Side-chain replacements in a nanobody designed against a DUF4286 domain-containing protein

Target, a DUF4286 domain-containing protein: MIIYNVTVKVEAGIADAWLEWLLNEHIPDIMATECFSDYKVVRLLEVDDTEGPTYAIQYHADSKALYNHYIIKHAADMRQKSFDKWGERFIAFRSVMQIVK

Starting nanobody, numbered sequentially rather than by an antibody scheme: QVQLQESGGGLVQAGGSLRLSCAASGSVRGLVIADWDRQAPGKQRELVATITSDGETKYADSVKGRFTISRDNAKNTVYLQMNSLKPEDTAVYYCNAEYYISGGLSADYWGQGTQVTVSS

This is the structural model for those sequences.
Amino acid sequence: MIIYNVTVKVEAGIADAWLEWLLNEHIPDIMATECFSDYKVVRLLEVDDTEGPTYAIQYHADSKALYNHYIIKHAADMRQKSFDKWGERFIAFRSVMQIVK
Amino acid sequence: QVQLQESGGGLVQAGGSLRLSCAASGSVRGLVIADWDRQAPGKQRELVATITSDGETKYADSVKGRFTISRDNAKNTVYLQMNSLKPEDTAVYYCNAEYYISGGLSADYWGQGTQVTVSS
Repeated sequence: MIIYNVTVKVEAGIADAWLEWLLNEHIPDIMATECFSDYKVVRLLEVDDTEGPTYAIQYHADSKALYNHYIIKHAADMRQKSFDKWGERFIAFRSVMQIVK
Repeated sequence: QVQLQESGGGLVQAGGSLRLSCAASGSVRGLVIADWDRQAPGKQRELVATITSDGETKYADSVKGRFTISRDNAKNTVYLQMNSLKPEDTAVYYCNAEYYISGGLSADYWGQGTQVTVSS
């Protein structure tokens, strides 16, 4: 089981609209690629959020091959959709993790 | 701080060629994925080409056979070779890339764009 983690710091002025878009459009688009079987959305605590909140979206891929397929076939389109909507009003960091237990 | 610097744009006659470069400055550890997109006046931004760290590539139908994306990992640079250029290729071309920065963490970087103008 692979977790594709996307940590996003969102400018305060767009945070509510961004979260609505994330849940109602972006995550559904990513799940429709069929590369991931589940996801979790969390908000980071104990961080500086004076300029906006930080969320993490953890997509669960059943294999590294499915994650690799997403990167090759879909990731650029999904990143472009996010940029087209919000520009540079959010910052994303990514990590790829394997579940150990 | 990591920055992407595009270069190689300009004016070229139809049928000609250009090579765009996108160099990452600063401390990066390796490419995850990069793409070139473009935006013509009054048009939506269009994904043109993609390359992954493993060298897999993807192209828009409008540029297949004419454009080639490549990379030089030692220089942290991504290229777009554009051959058989048409007036319809006139646009601002943007480089976008995800690079590893530390400890398996990666981030997105967005270029400022370079103008390509293809005259008839």

All structures and outcomes below were computed, not measured, and real binding may differ.

Round 1 tested L105I/D108A in CDR3, where Leu105 lay against target Phe93 and Asp108 formed salt bridges with target Arg79 and Arg94. Predicted affinity stayed about the same, and the starting sequence remained the working design. Ile105 kept the Phe93 contact, while Ala108 hardly reached either arginine. A new hydrogen bond from binder Asn96 to Arg79 may have offset the lost bridges.

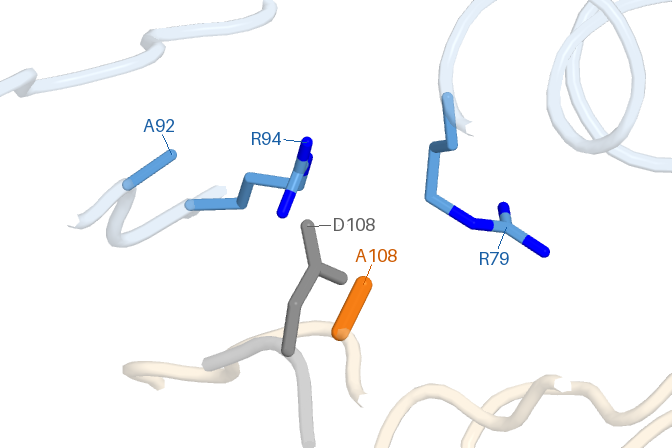
D108A beside target Arg79, Ala92 and Arg94, with the old side chain gray, the new one orange and target residues blue. Each close-up shows one of several predicted models, with close polar atoms joined by dashes; only those that persist from model to model count as bonds in the text.

Round 2 combined I33A/L105V. Ile33 in CDR1 rested on target Ile71 and Arg79, and Leu105 on target Phe93. The modelled strength of binding was essentially unchanged, and neither replacement was kept. Ala33 only grazed Ile71, but Val105 still met Phe93, suggesting that this background tolerated smaller hydrophobic residues at both positions.

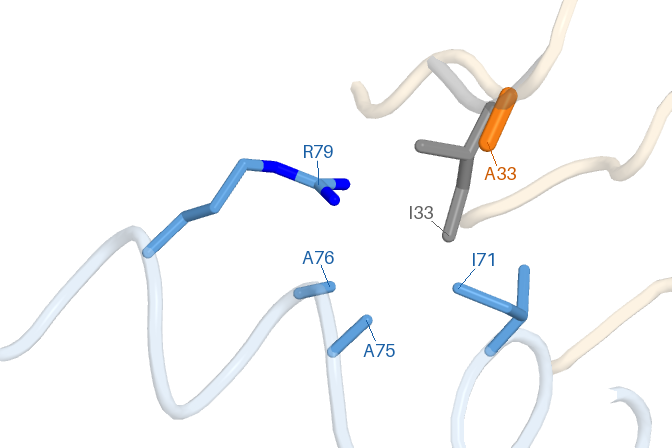
I33A beside target Ile71, Ala75, Ala76 and Arg79.

Round 3 introduced E56S in CDR2, where Glu56 leaned on target Ile72. The complex was predicted to be about equally stable, so the working design stood. Ser56 largely withdrew from Ile72, implying that the glutamate's contact had contributed little.

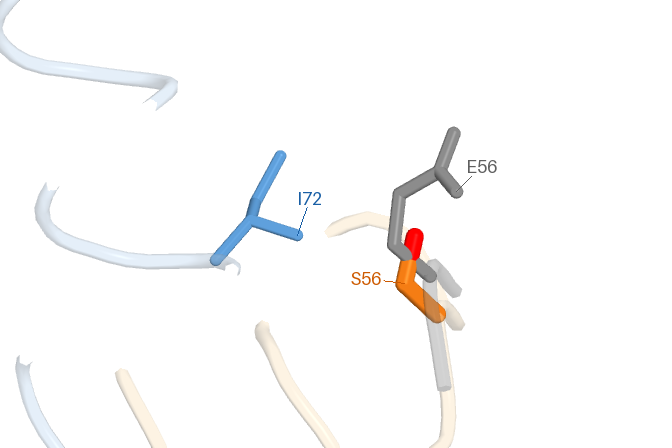
E56S beside target Ile72.

Round 4 tested T52V/E98W. Thr52 in CDR2 touched target Ile72, and Glu98 in CDR3 formed a salt bridge with target Arg94. The variant was predicted to bind more tightly and became the working design. Val52 offered Ile72 a fully nonpolar surface, while Trp98 spanned target Tyr4, Ile71, Arg79 and Arg94, and binder Asn96 hydrogen-bonded to Arg79. An indole ring suits both hydrophobic packing and cation–π interaction with arginine, which may explain the gain, although the two replacements were not separated.

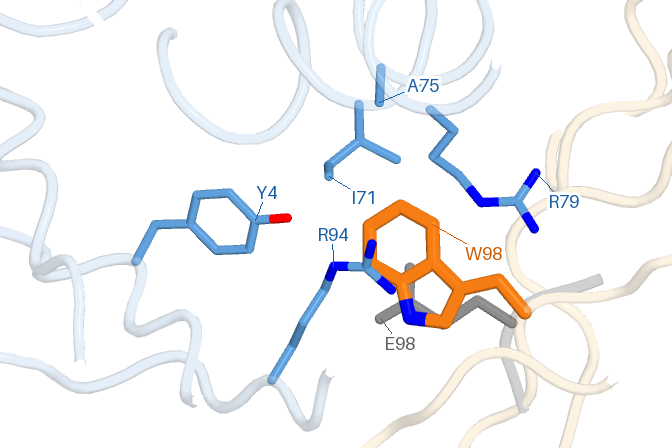
E98W among target Tyr4, Ile71, Ala75, Arg79 and Arg94.

Round 5 applied K58A/W98E. Lys58 in CDR2 was paired with target Asp77, and Trp98 made the broad contact just described. The computed result was a probable impairment, and the variant was dropped. Ala58 had no lasting partner, Glu98 scarcely reached the arginines, and the Asn96 hydrogen bond disappeared. Losing either the salt bridge or the aromatic packing could have been responsible.

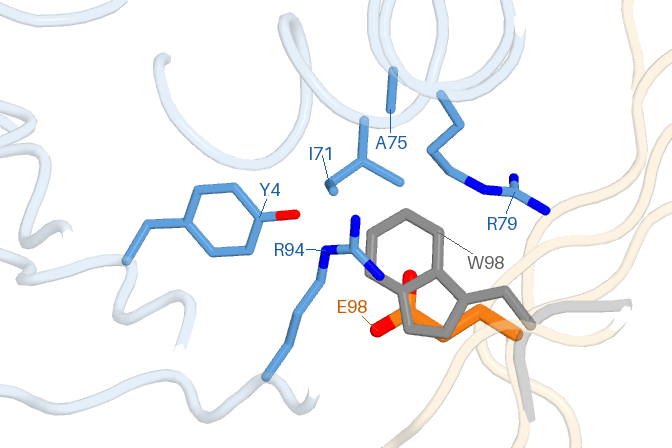
W98E among target Tyr4, Ile71, Ala75, Arg79 and Arg94.

Round 6 tested N96D/D108F in CDR3. Asn96 hydrogen-bonded to target Arg79, and Asp108 bridged target Arg79 and Arg94. The predicted grip on the target loosened sharply, and both were rejected. The model could not place the nanobody reliably, leaving no contacts to interpret. Since alanine had been tolerated at 108 in the starting background, phenylalanine's bulk or the new charge at 96 seemed likelier causes than the missing bridges alone.

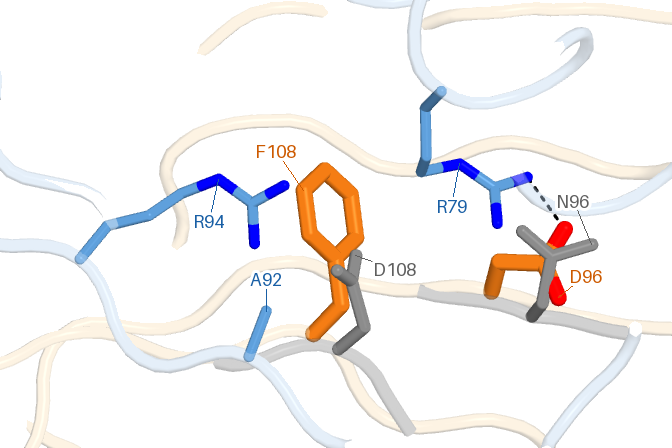
D108F and N96D near target Arg79, Ala92 and Arg94.

Round 7 combined E56S/S102P. Glu56 now formed a salt bridge with target Lys73, while Ser102 in CDR3 had no regular partner. Predicted affinity went up, and both entered the working design. Neither new residue engaged the target consistently, so contacts did not explain the result. Proline may have stiffened the loop favorably; E56S alone had been neutral, though in a different background.

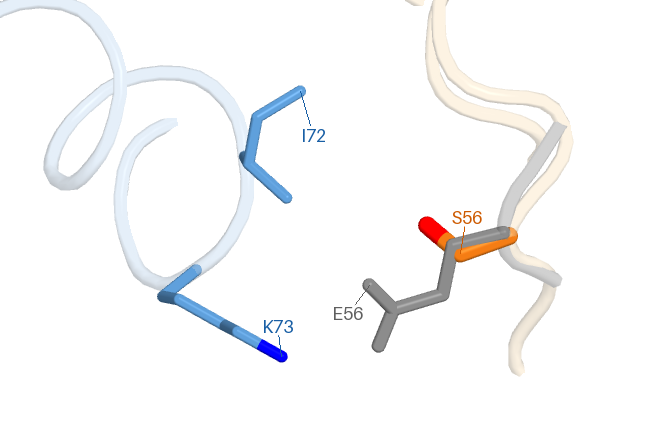
E56S beside target Ile72 and Lys73.

Round 8 tested I33G/L105R. Ile33 now sat against Ala75 and Ala76 in the target's helix, and Leu105 brushed Arg94 and Ser95 in its strand. The expected strength of binding fell steeply, and the variant was discarded. No dependable binding arrangement emerged. Glycine may have removed packing and loosened CDR1, or Arg105 may have been repelled by Arg94.

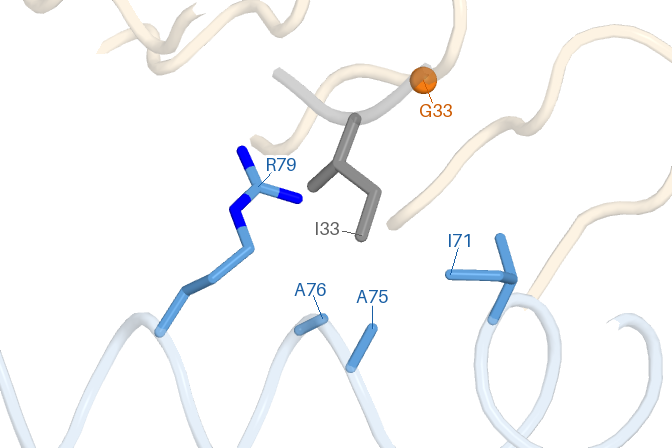
I33G near target Ile71, Ala75, Ala76 and Arg79.

Round 9 applied S53R/W98F. Ser53 in CDR2 skimmed target Ile72, and Trp98 covered target Tyr4, Ile71, Arg79 and Arg94. The modelled complex was much less stable, and neither replacement was retained. Arg53 hydrogen-bonded to target Asn68, but Phe98 reached only the arginines, and binder Asn96 lost its bond to Arg79. The smaller ring may have underfilled the site, though Arg53 could also have been costly.

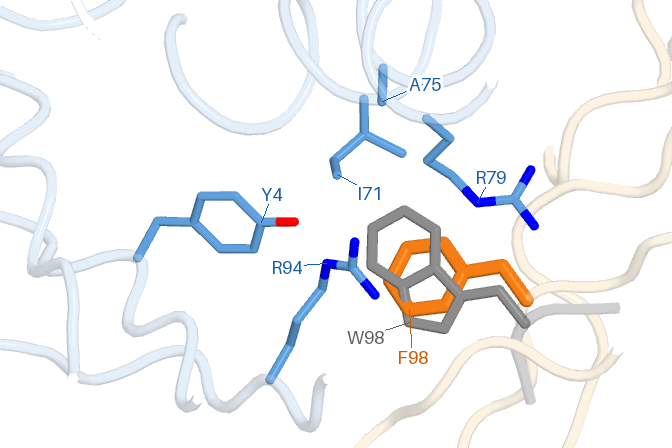
W98F among target Tyr4, Ile71, Ala75, Arg79 and Arg94.

Round 10 introduced D54K in CDR2, where Asp54 lay against target Ile72. The variant was predicted to be looser than the working design and was set aside. Lys54 made only marginal contact with Ile72. The lost packing, or a positive charge near target Lys73, probably accounted for the decline.

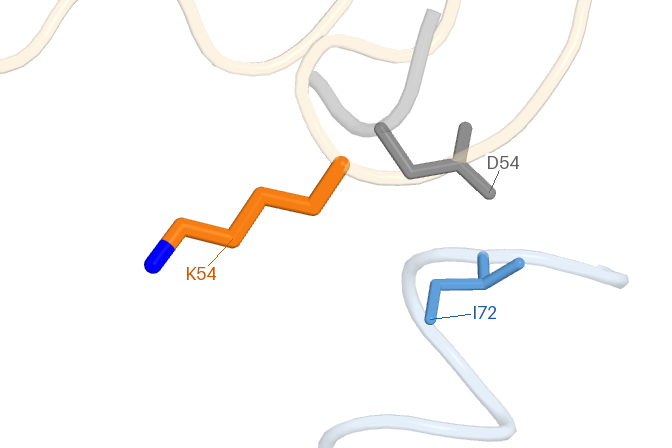
D54K beside target Ile72.

Round 11 tested D35G/G104D. Asp35 in CDR1 formed a salt bridge with target Arg79, and Gly104 in CDR3 lightly touched target Arg94 and Ser95. The prediction indicated a severe impairment, and the pair was rejected. Gly35 lost the bridge and Asp104 only grazed Ser95. New hydrogen bonds, from binder Asp37 to target Gln80 and binder Ser106 to the Arg94 backbone, evidently did not compensate. The missing bridge was a plausible cause, as was reduced flexibility at 104.

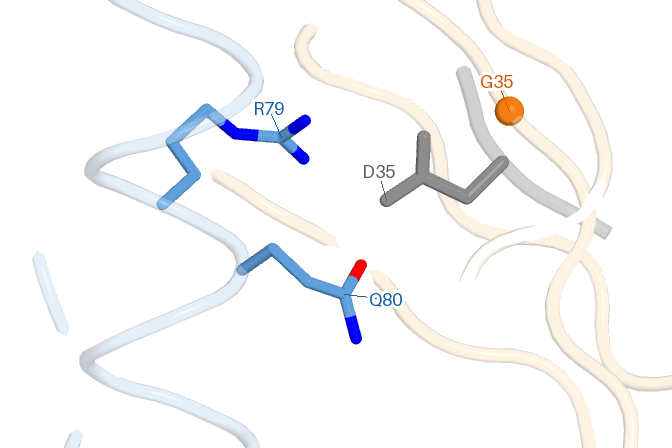
D35G beside target Arg79 and Gln80.

Round 12 combined S56R/L105A. Ser56 had no persistent contact, and Leu105 sat at the edge of target Arg94 and Ser95. The computed grip loosened, so the working design was unchanged. Ala105 remained peripheral. Arg56 lay against target Ile72 and Lys73 and hydrogen-bonded to the Ile72 backbone, but repulsion from Lys73 may have outweighed these additions.

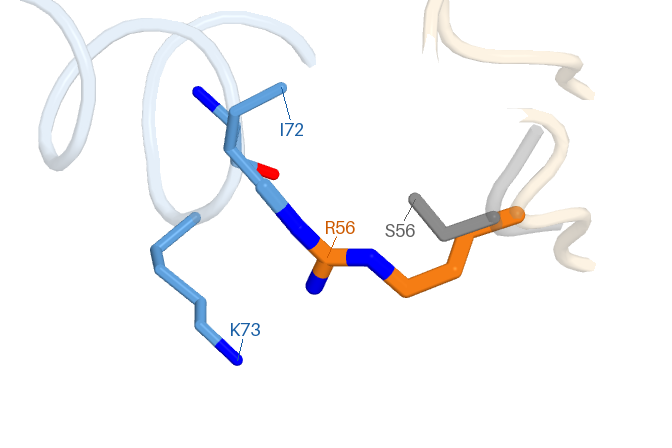
S56R beside target Ile72 and Lys73.

Round 13 tested I33L/S106D. Ile33 contacted target Ala75 and Ala76, and Ser106 in CDR3 shared a backbone-to-backbone hydrogen bond with target Arg94. Predicted affinity dropped substantially, and neither was kept. Leu33 retained both alanines and also reached Arg79, while Asp106 preserved the backbone bond. The contacts offered no clear explanation.

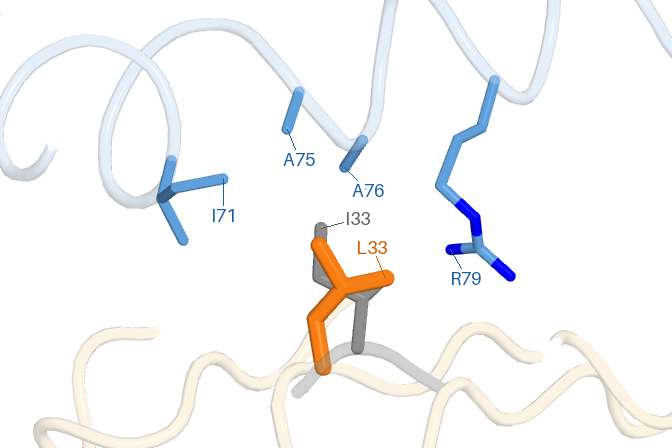
I33L beside target Ile71, Ala75, Ala76 and Arg79.

Round 14 applied I33L/W98E, replacing the isoleucine on the target's helical alanines and the tryptophan spanning its helix and strands. The modelled strength of binding shrank greatly, and the variant was abandoned. Leu33 left the alanines for Arg79, and binder Asn96 lost its hydrogen bond. Glu98 formed salt bridges with both Arg79 and Arg94, suggesting that charge pairing could not replace the tryptophan's packing, although Leu33 may have shared the blame.

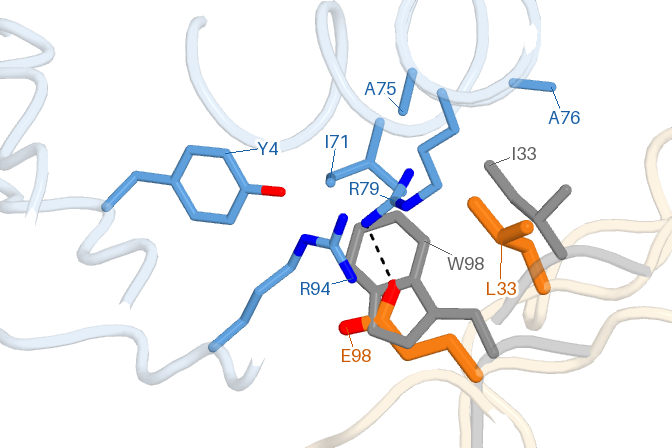
W98E and I33L among target Tyr4, Ile71, Ala75, Ala76, Arg79 and Arg94.

Round 15 introduced R29F in CDR1, where Arg29 had no consistent contact with the target. The complex was predicted to be more stable, and this became the working design. Phe29 also stayed clear of the target, and binder Trp98 lost its contact with target Tyr4. The benefit was presumably indirect, perhaps from a better-ordered loop or less positive charge.

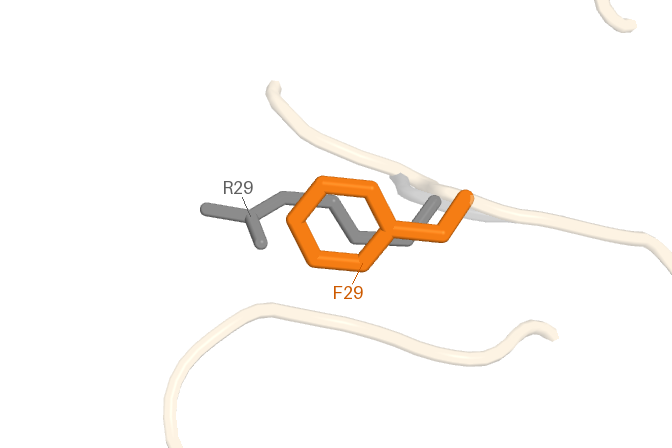
R29F, with no target residue close enough to be drawn.

Round 16 tested T50I/S106M. Thr50 in CDR2 just reached target Ala76, and Ser106 held its backbone bond to target Arg94. The variant was predicted to be far looser and was not adopted. Ile50 pressed against Ala76, and Met106 kept the backbone bond while adding contacts with Arg94 and Ser95. However, binder Asn96 lost target Arg79 and binder Asp108 lost target Phe83, suggesting that the added bulk displaced neighboring interactions.

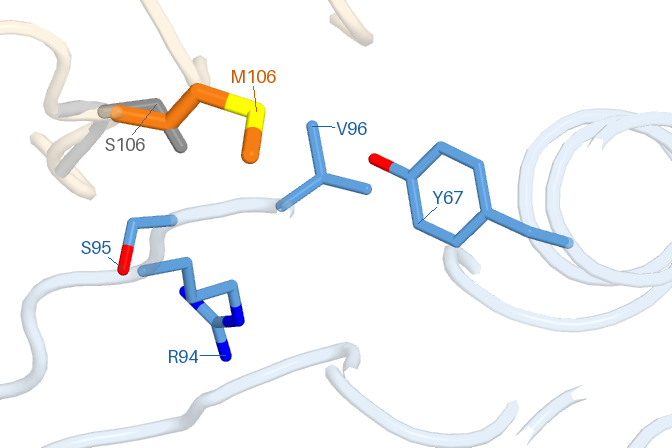
S106M beside target Tyr67, Arg94, Ser95 and Val96.

The best design, from round 15, carried R29F/T52V/E56S/E98W/S102P. Its interface was modelled with confidence, and it was predicted to bind far better than the starting nanobody.

Final sequence: QVQLQESGGGLVQAGGSLRLSCAASGSVFGLVIADWDRQAPGKQRELVATIVSDGSTKYADSVKGRFTISRDNAKNTVYLQMNSLKPEDTAVYYCNAWYYIPGGLSADYWGQGTQVTVSS

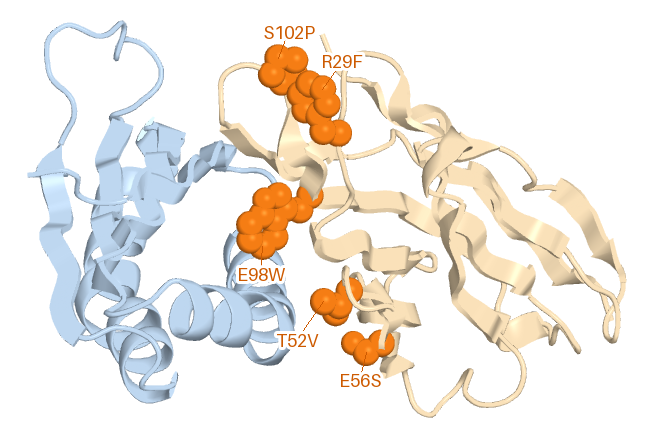
The final complex, with the target pale blue, the binder pale orange and side chains that differ from the start as orange spheres.

Overall, the predictions favored a binder organized around target Arg79 and Arg94. Binder position 98 was best served by tryptophan, covering both arginines and target Ile71, with Asp35, Asn96 and Asp108 as polar partners, although Asp108 was dispensable early on. Along the target's helix, the favored arrangement placed Ile33 on Ala75 and Ala76, Val52 and Asp54 on Ile72, and Lys58 opposite Asp77. On the target's strand, Ile101 and Ala107 covered Phe93, and a small serine at 106 bonded through its backbone to Arg94. Framework residues completed the interface, with Leu47 on target Gln80, Trp110 on Phe83 and Glu88, and Arg45 paired with Glu88. Phe29, Ser56 and Pro102 belonged to the favored design without making steady contacts.

The predictions disfavored new positive charges at binder positions 53, 54, 56 and 105, glycine at 33 or 35, leucine at 33, glutamate or phenylalanine in place of Trp98, and larger residues at 50 and 106. The pair N96D/D108F was also disfavored. Of these, only D54K was tested alone, so the other cautions rest on paired replacements.